# Side-chain substitutions in a minibinder against a bacterial dehydratase

The target was a bacterial dehydratase, or possibly one domain of it, and the starting design was a 94-residue minibinder.

Target sequence: MCKPGRKGKKVKSFSSPDELLSERGSHLGYSRWIEIDQNRIDLFAEATGDSQWIHVDPQKASEGPFGMTIAHGYLTLSLTNHLLPEIFHVEGISMGINYGTDRVRFPSPVTVGSSVRLGAELLDVTEIEGGVQTVIRLTVEIEGGERPACVVDSLSRFIW

Starting binder sequence: LERSGNGLGGLRLELKKGNASAIAWVKKEGDKYEVIVWISSEAENEEYDVALYLHVILDSPDEVLEFFRDLAKEHPIIKPIYKEVVREIKRARQ

In silico complex, binder last:
Amino acid sequence: MCKPGRKGKKVKSFSSPDELLSERGSHLGYSRWIEIDQNRIDLFAEATGDSQWIHVDPQKASEGPFGMTIAHGYLTLSLTNHLLPEIFHVEGISMGINYGTDRVRFPSPVTVGSSVRLGAELLDVTEIEGGVQTVIRLTVEIEGGERPACVVDSLSRFIW
Amino acid sequence: LERSGNGLGGLRLELKKGNASAIAWVKKEGDKYEVIVWISSEAENEEYDVALYLHVILDSPDEVLEFFRDLAKEHPIIKPIYKEVVREIKRARQ
Repeated sequence: MCKPGRKGKKVKSFSSPDELLSERGSHLGYSRWIEIDQNRIDLFAEATGDSQWIHVDPQKASEGPFGMTIAHGYLTLSLTNHLLPEIFHVEGISMGINYGTDRVRFPSPVTVGSSVRLGAELLDVTEIEGGVQTVIRLTVEIEGGERPACVVDSLSRFIW
Repeated sequence: LERSGNGLGGLRLELKKGNASAIAWVKKEGDKYEVIVWISSEAENEEYDVALYLHVILDSPDEVLEFFRDLAKEHPIIKPIYKEVVREIKRARQ
């Protein structure tokens, strides 16, 4: 059985409200890099009904503004839930709640074949009845890029 | 300012300046013009004041010029792109 190849990388673990409160303002780390291939883009287009040629027509896209197909902005946002567990876990909770997001931006297109990773910064932690609410700035970075694919402030609640 | 493509058969223009960037693409297809523009800029505090994608189909070269002229008023990074679009439309009319 093969272990993941992320040697030297540590997933942060929080086991109480006080641990999260003490880490307010800190950067929690990064996920692995993942490649966004055409198959993933095509599946997302099918699932959402957004089949614009810039995403799904490699031949036309090769003559288009980006030189090849690009991922949907919302695909990059949607990958955050896939990658976030590689950065941190909250233990012992009775419930984790996706409470939504604040502002979302998509500064750079992601061309097919590019790799992305998630970074997470714990902007705020506030006490609520039974637990805490967090604001985490999620940044989807593009390998070799100067600007991120997505920036979002995600709101979660953790109830014990 | 980076330029590529075959005149109005897929003119691609890209510009990065300071904390802003833009990509514009113009293709004449029959009697119509397909135009795509991507603009982003980062304000202080690492917020992105502008991150927008525009995709329009226009009916004439004058409409293309008007589109970019108006966009350049709102987004200064578009001004050099607008100048290049003007030059290319003039060349195509000769």

On one side of the target site, helical Trp53 and Ile54 lay near a loop bearing Pro65 and Phe66. On the other, a strand carrying Arg103 and Arg105 led into the Phe106–Pro109 loop, with Arg137, Arg147, Pro148 and Val151 nearby. The binder met this surface mainly with its β-strands.

All structures and outcomes here were computed, and none was tested experimentally. In each round, a script made substitutions in the template, meaning the best design up to that point.

## The fifth strand of the binder

Round 1 combined Y48W and D49W. Binder Tyr48 had rested on target Pro107 and Pro148, with a backbone hydrogen bond to Arg103, while Asp49 only grazed Arg103 and Arg105. When the pair was introduced, predicted binding improved.

Trp48 lay against target Arg103, Arg105, Arg137 and Val151–Asp153. Trp49 covered Arg105, Pro107, Arg147, Pro148 and Val151, and its backbone hydrogen-bonded to Arg105. Broad indole rings probably suited this mix of arginine and nonpolar side chains, although their separate contributions were unresolved. This design became the template.

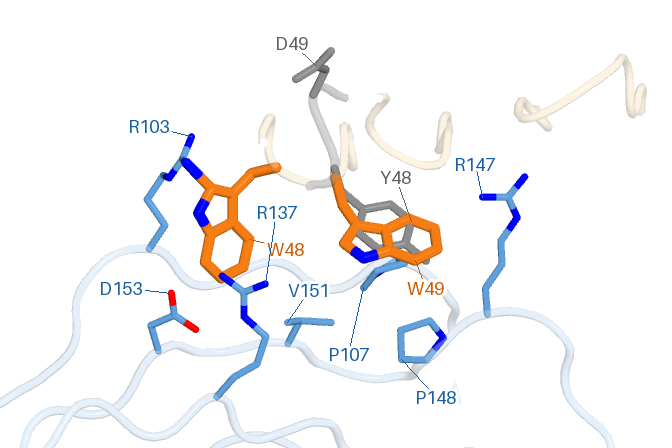
Y48W and D49W near target Arg103, Pro107, Arg137 and Arg147, with old side chains in gray, new ones in orange and target residues in blue. In every panel, a dashed line is a polar contact in that particular model; the text goes by what most predictions agree on, which may be fewer bonds.

## Positions facing target Pro65 and Arg147

Round 2 paired R12K with A20V. Binder Arg12 had packed against target Pro65 and hydrogen-bonded to its backbone, and Ala20 had brushed Arg147. The variant was predicted to bind about as avidly as the template. Lys12 reproduced both interactions, suggesting that either long, basic side chain could serve, and Val20 remained peripheral. The template was retained.

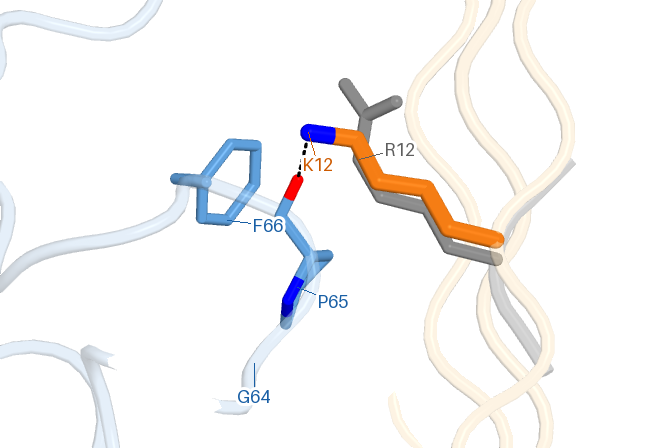
R12K beside target Gly64, Pro65 and Phe66.

Round 3 introduced A20E, at the same marginal contact with target Arg147, and L54A, at a fifth-strand position with no consistent target contact. The pair was favorable for predicted binding. Glu20 still only brushed Arg147 and Ala54 stayed off the target, but binder His55 gained a hydrogen bond to target Gln52. The contacts did not reveal which substitution was responsible, and both were carried forward.

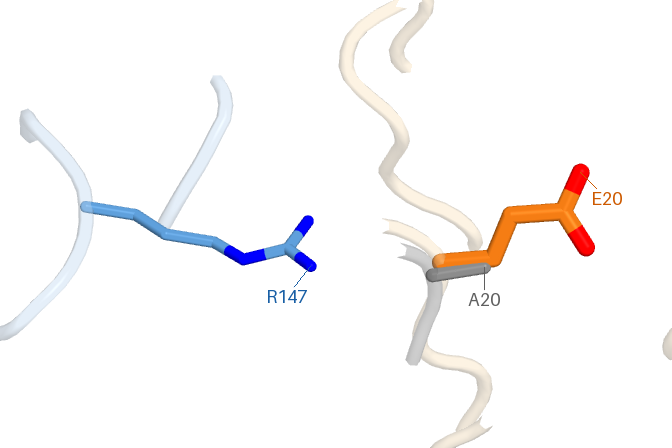
A20E beside target Arg147.

Round 4 made S40W in the fourth strand. Binder Ser40 had sat against target Pro107, hydrogen-bonding to its backbone and to Arg147. Binding was modelled for the variant and was badly hurt. Trp40 touched both residues without those hydrogen bonds, while binder Trp49 lost its packing with target Arg105 and binder Tyr53 lost target Ile54. The large ring probably disturbed a close, polar fit, and it was discarded.

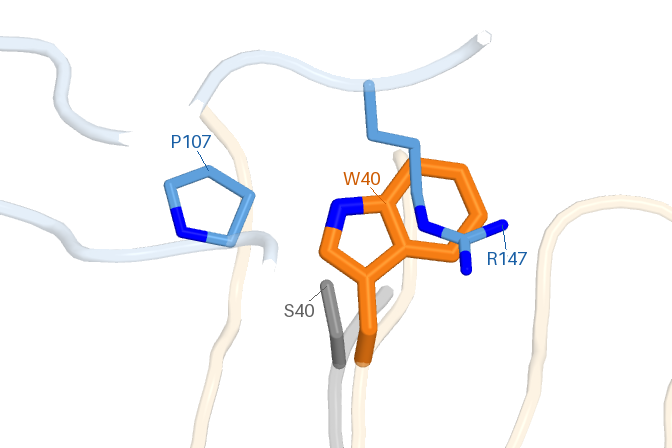
S40W with target Pro107 and Arg147.

## The fifth strand and the preceding loop

Round 5 combined W48V and W49E, replacing the binder rings that spanned the target's arginines, Pro107, Pro148 and Val151. Applied to the template, the pair strongly disfavored predicted binding. Val48 made no lasting contact, and Glu49 kept only Pro107 and the backbone hydrogen bond to Arg105. The loss of covered surface was the likely cause, and the template stood.

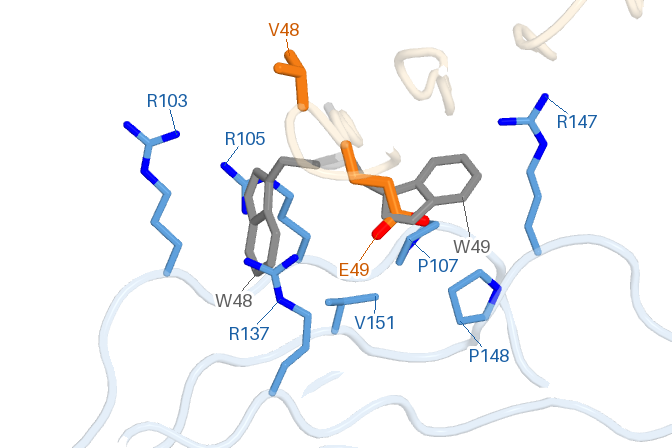
W48V and W49E among target Arg103, Arg105, Pro107, Arg147 and Val151.

Round 6 paired E44D with W48V. Binder Glu44, in a loop, had no stable target contact, whereas Trp48 covered target Arg103–Arg105, Arg137 and Val151–Asp153. Here predicted binding fell sharply. Asp44 remained off the target, Val48 scarcely reached Arg103, and binder Ser40 no longer packed against Pro107. The missing ring was the more visible explanation, though an effect of Asp44 could not be excluded. Neither substitution was kept.

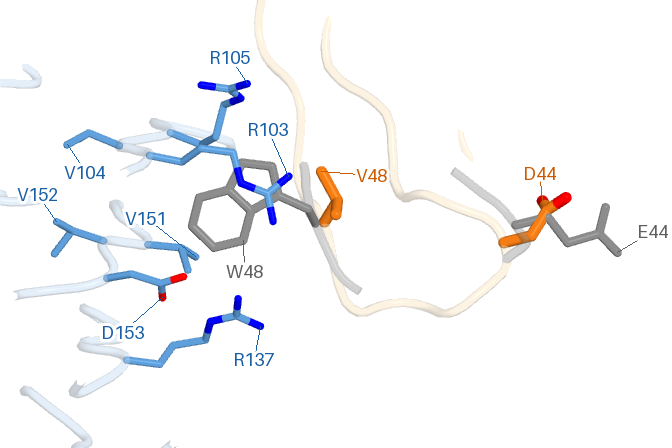
W48V and E44D, with target Arg103–Arg105, Arg137 and Val151–Asp153.

Round 7 made W49E alone, replacing the binder ring that lay over target Arg105, Pro107, Arg147, Pro148 and Val151. When it was introduced, predicted binding weakened. Glu49 touched Pro107 and formed a salt bridge with Arg147, and binder Glu47 gained another with Arg137. These charge pairs apparently did not make up for the lost packing and backbone hydrogen bond, so Trp49 stayed.

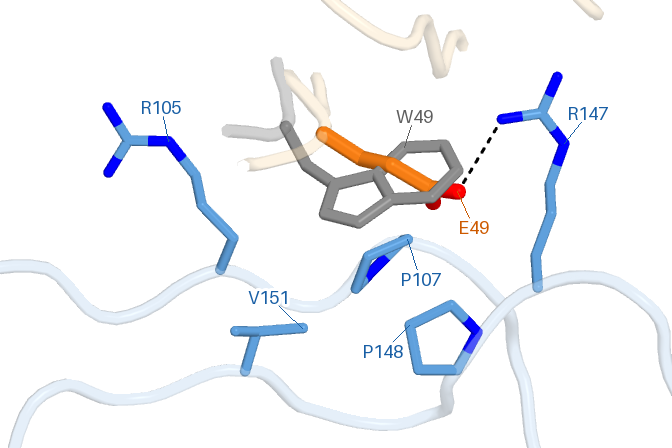
W49E with target Arg105, Pro107, Arg147, Pro148 and Val151.

## The third and fourth strands

Round 8 combined E29Q and E34A. Binder Glu29 had grazed target Lys60, while Glu34 had formed a salt bridge with Lys60 and both packed against and hydrogen-bonded to Trp53. The variant was expected to bind far less avidly than the template. Neither new residue held a target contact, and binder Trp49 lost its packing with Arg105. Removal of the Glu34 carboxylate was a plausible cause, but it was never tested alone. The pair was dropped.

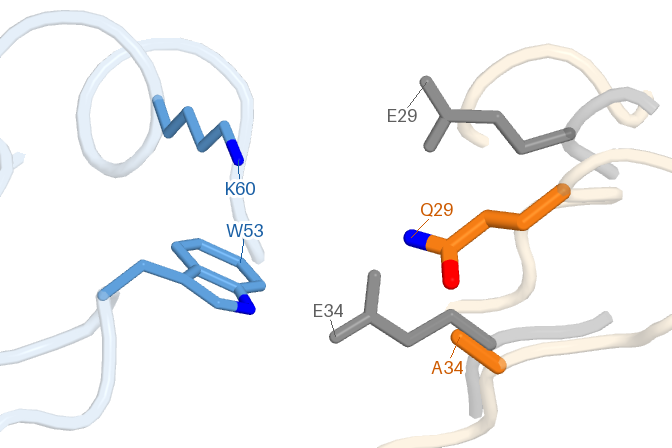
E34A and E29Q near target Trp53 and Lys60.

Round 9 paired K27Y, at a binder position without regular target contact, with S40T, at the serine bonded to target Pro107 and Arg147. The combination was highly unfavorable for predicted binding.

Tyr27 stayed off the target, and Thr40 kept only a hydrogen bond to Arg147. Binder Trp38 lost its packing with target Pro107, Trp49 its backbone bond to Arg105, and Tyr53 its contact with Ile54. Together with round 4, this suggested that even an extra methyl group crowded position 40, although Tyr27 may have contributed. The template was unchanged.

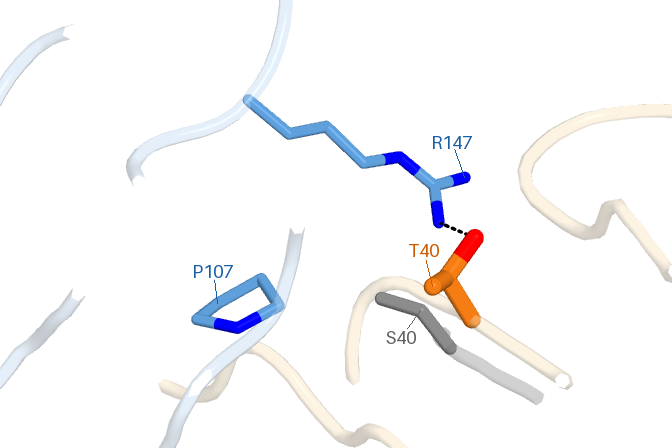
S40T with target Pro107 and Arg147.

## The face around target Arg105 and Arg147

Round 10 made W48V alone, removing the binder ring from target Arg103–Arg105, Arg137 and Val151–Asp153. Binding was computed for this variant and was hurt. Val48 only skimmed Arg103 and Arg105, while binder Ser40 and Trp49 lost their packing with Pro107 and Arg105, respectively. In this template, the ring apparently both covered the target and steadied neighboring contacts. Trp48 was retained.

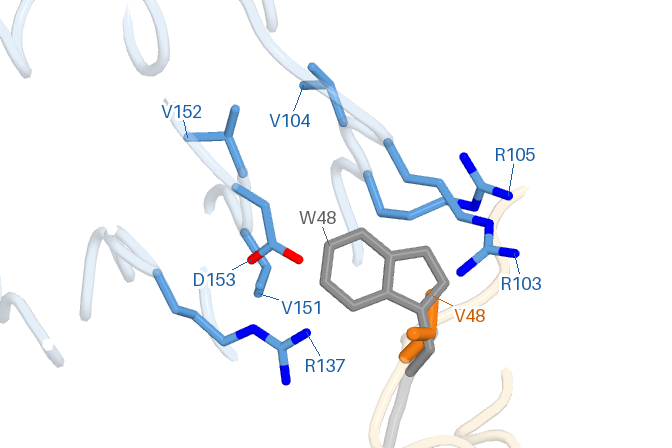
W48V facing target Arg103–Arg105, Arg137 and Val151–Asp153.

Round 11 introduced V50D at a fifth-strand position that had made no sustained target contact. Applied to the template, it favored predicted binding. Asp50 formed a salt bridge with target Arg105. Binder Glu20 gained a backbone hydrogen bond to Arg147, Ser21 packed against that arginine, and Trp38 hydrogen-bonded to the Phe106 backbone.

Meanwhile, binder Trp49 released Arg105 and Glu34 lost its salt bridge with Lys60. The likely advantage was a complementary charge added with both fifth-strand rings still in place. This design became the template.

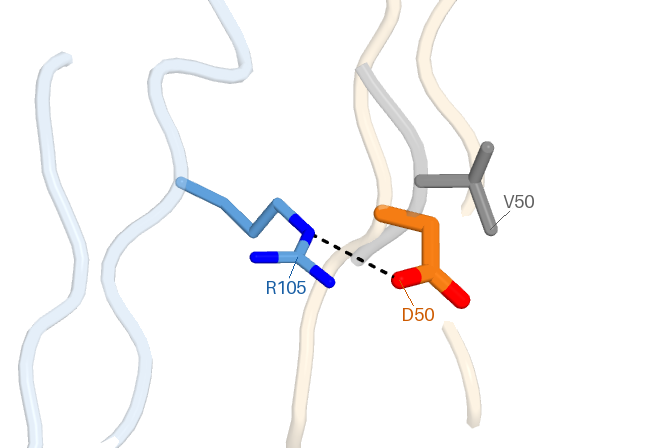
V50D beside target Arg105.

Round 12 paired E20A with L52E. Binder Glu20 had hydrogen-bonded through its backbone to target Arg147, and Leu52 had no persistent contact. Here predicted binding held about steady. Ala20 only brushed Arg147 and Glu52 stayed off the target, suggesting that the Glu20 contact was dispensable. The template was kept.

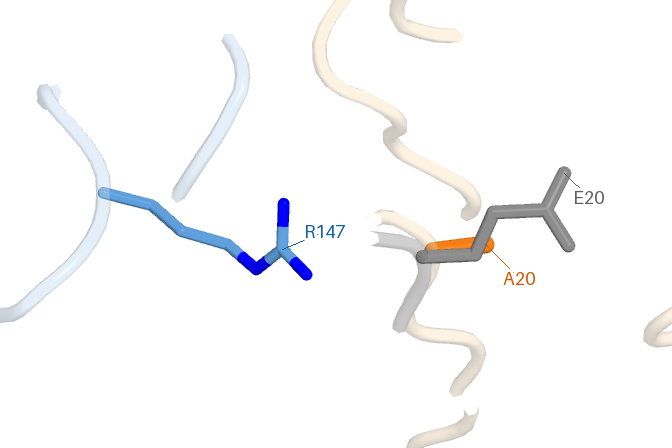
E20A beside target Arg147.

Round 13 combined E42F and W48V. Binder Glu42 had grazed target Arg147, and Trp48 had covered Arg103–Arg105, Arg137, Val151 and Val152. When both were introduced, predicted binding was essentially unchanged.

Phe42 made no stable contact, and Val48 just reached Arg103 and Arg137. However, target Arg103 gained a hydrogen bond from the binder's Trp49 backbone and a salt bridge with Asp50. These may have offset the missing ring in a way unavailable to earlier templates, though a role for Phe42 remained possible. The variant was not adopted.

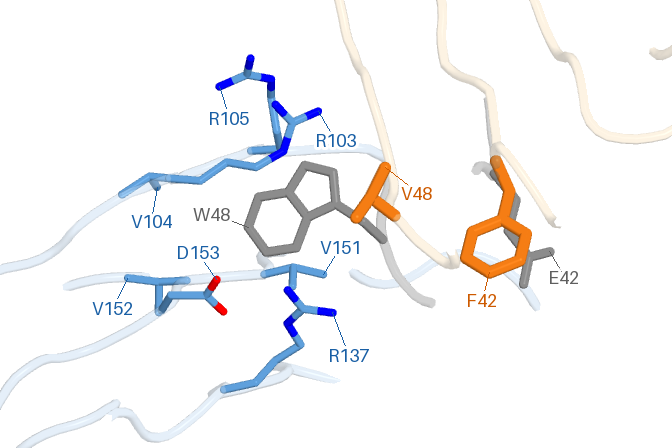
W48V and E42F, with target Arg103–Arg105, Arg137 and Val151–Asp153.

## The binder's second helix

Round 14 made I78M at a binder position away from the interface. The variant was expected to bind about as avidly as the template. Met78 also had no target contact, consistent with a conservative exchange far from the site. Ile78 was retained.

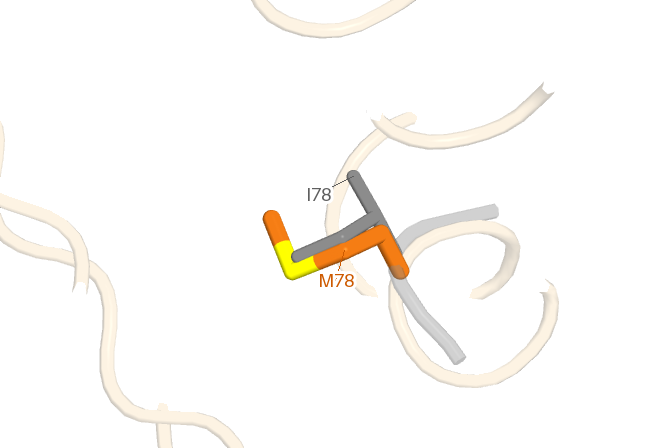
I78M, with no target residue close enough to be drawn.

## Further along the fifth strand

Round 15 paired A51D with H55F. Binder Ala51 had lightly touched target Arg105, Phe106 and Pro107, and His55 had hydrogen-bonded to Gln52. The pair was unfavorable for predicted binding.

Asp51 packed against target Arg105 and Phe106 and hydrogen-bonded to the Phe106 backbone. Phe55 lay on target Trp53, while binder Glu34 lost its packing there and regained the Lys60 salt bridge. The lost histidine hydrogen bond, or the cost of burying a carboxylate, may have outweighed the new contacts. Neither substitution was kept.

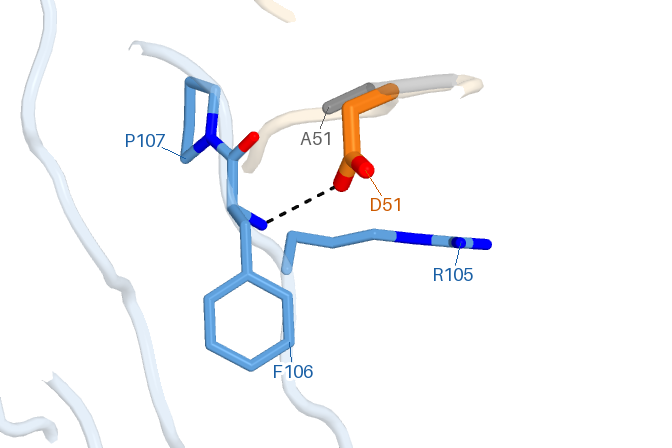
A51D with target Arg105, Phe106 and Pro107.

## The complete interface

The best design came from round 11 and carried A20E, Y48W, D49W, V50D and L54A. It was predicted to bind far better than the starting design, and its interface was modelled with confidence.

Final binder sequence: LERSGNGLGGLRLELKKGNESAIAWVKKEGDKYEVIVWISSEAENEEWWDALYAHVILDSPDEVLEFFRDLAKEHPIIKPIYKEVVREIKRARQ

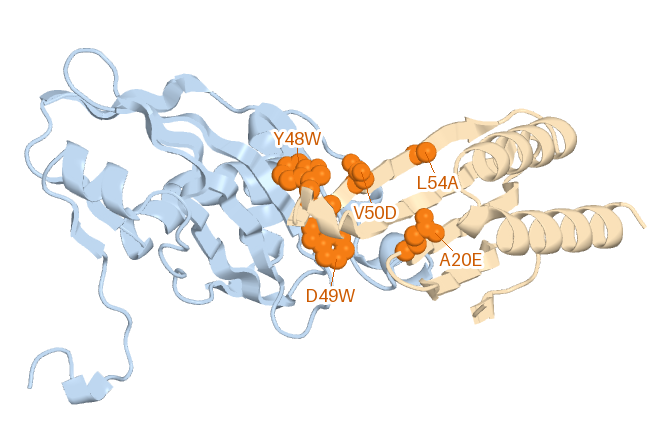
The final complex, with the target in pale blue, the binder in pale orange and side chains that differ from the start as orange spheres.

The predictions favored broad aromatic side chains at binder positions 48 and 49, over the target's arginines, prolines and Val151, with an acid at position 50 to pair with Arg105. They also favored a small serine at position 40, against target Pro107. Binder Glu34 at target Trp53 and His55 at Gln52 appeared worth preserving, though both were changed only in pairs. Position 12 accepted arginine or lysine at target Pro65. Binder Trp25, Ile36 and Trp38 supplied further packing across Trp53, Pro65 and the Phe106–Pro109 loop, but were never varied.

The predictions argued against enlarging position 40, trading Trp49 for an acid, or combining Asp51 with Phe55. Shrinking Trp48 was tolerated only when Asp50 and Phe42 were both present. On this arginine-rich surface, the models favored negative charge placed beside the aromatic packing, with the rings left intact.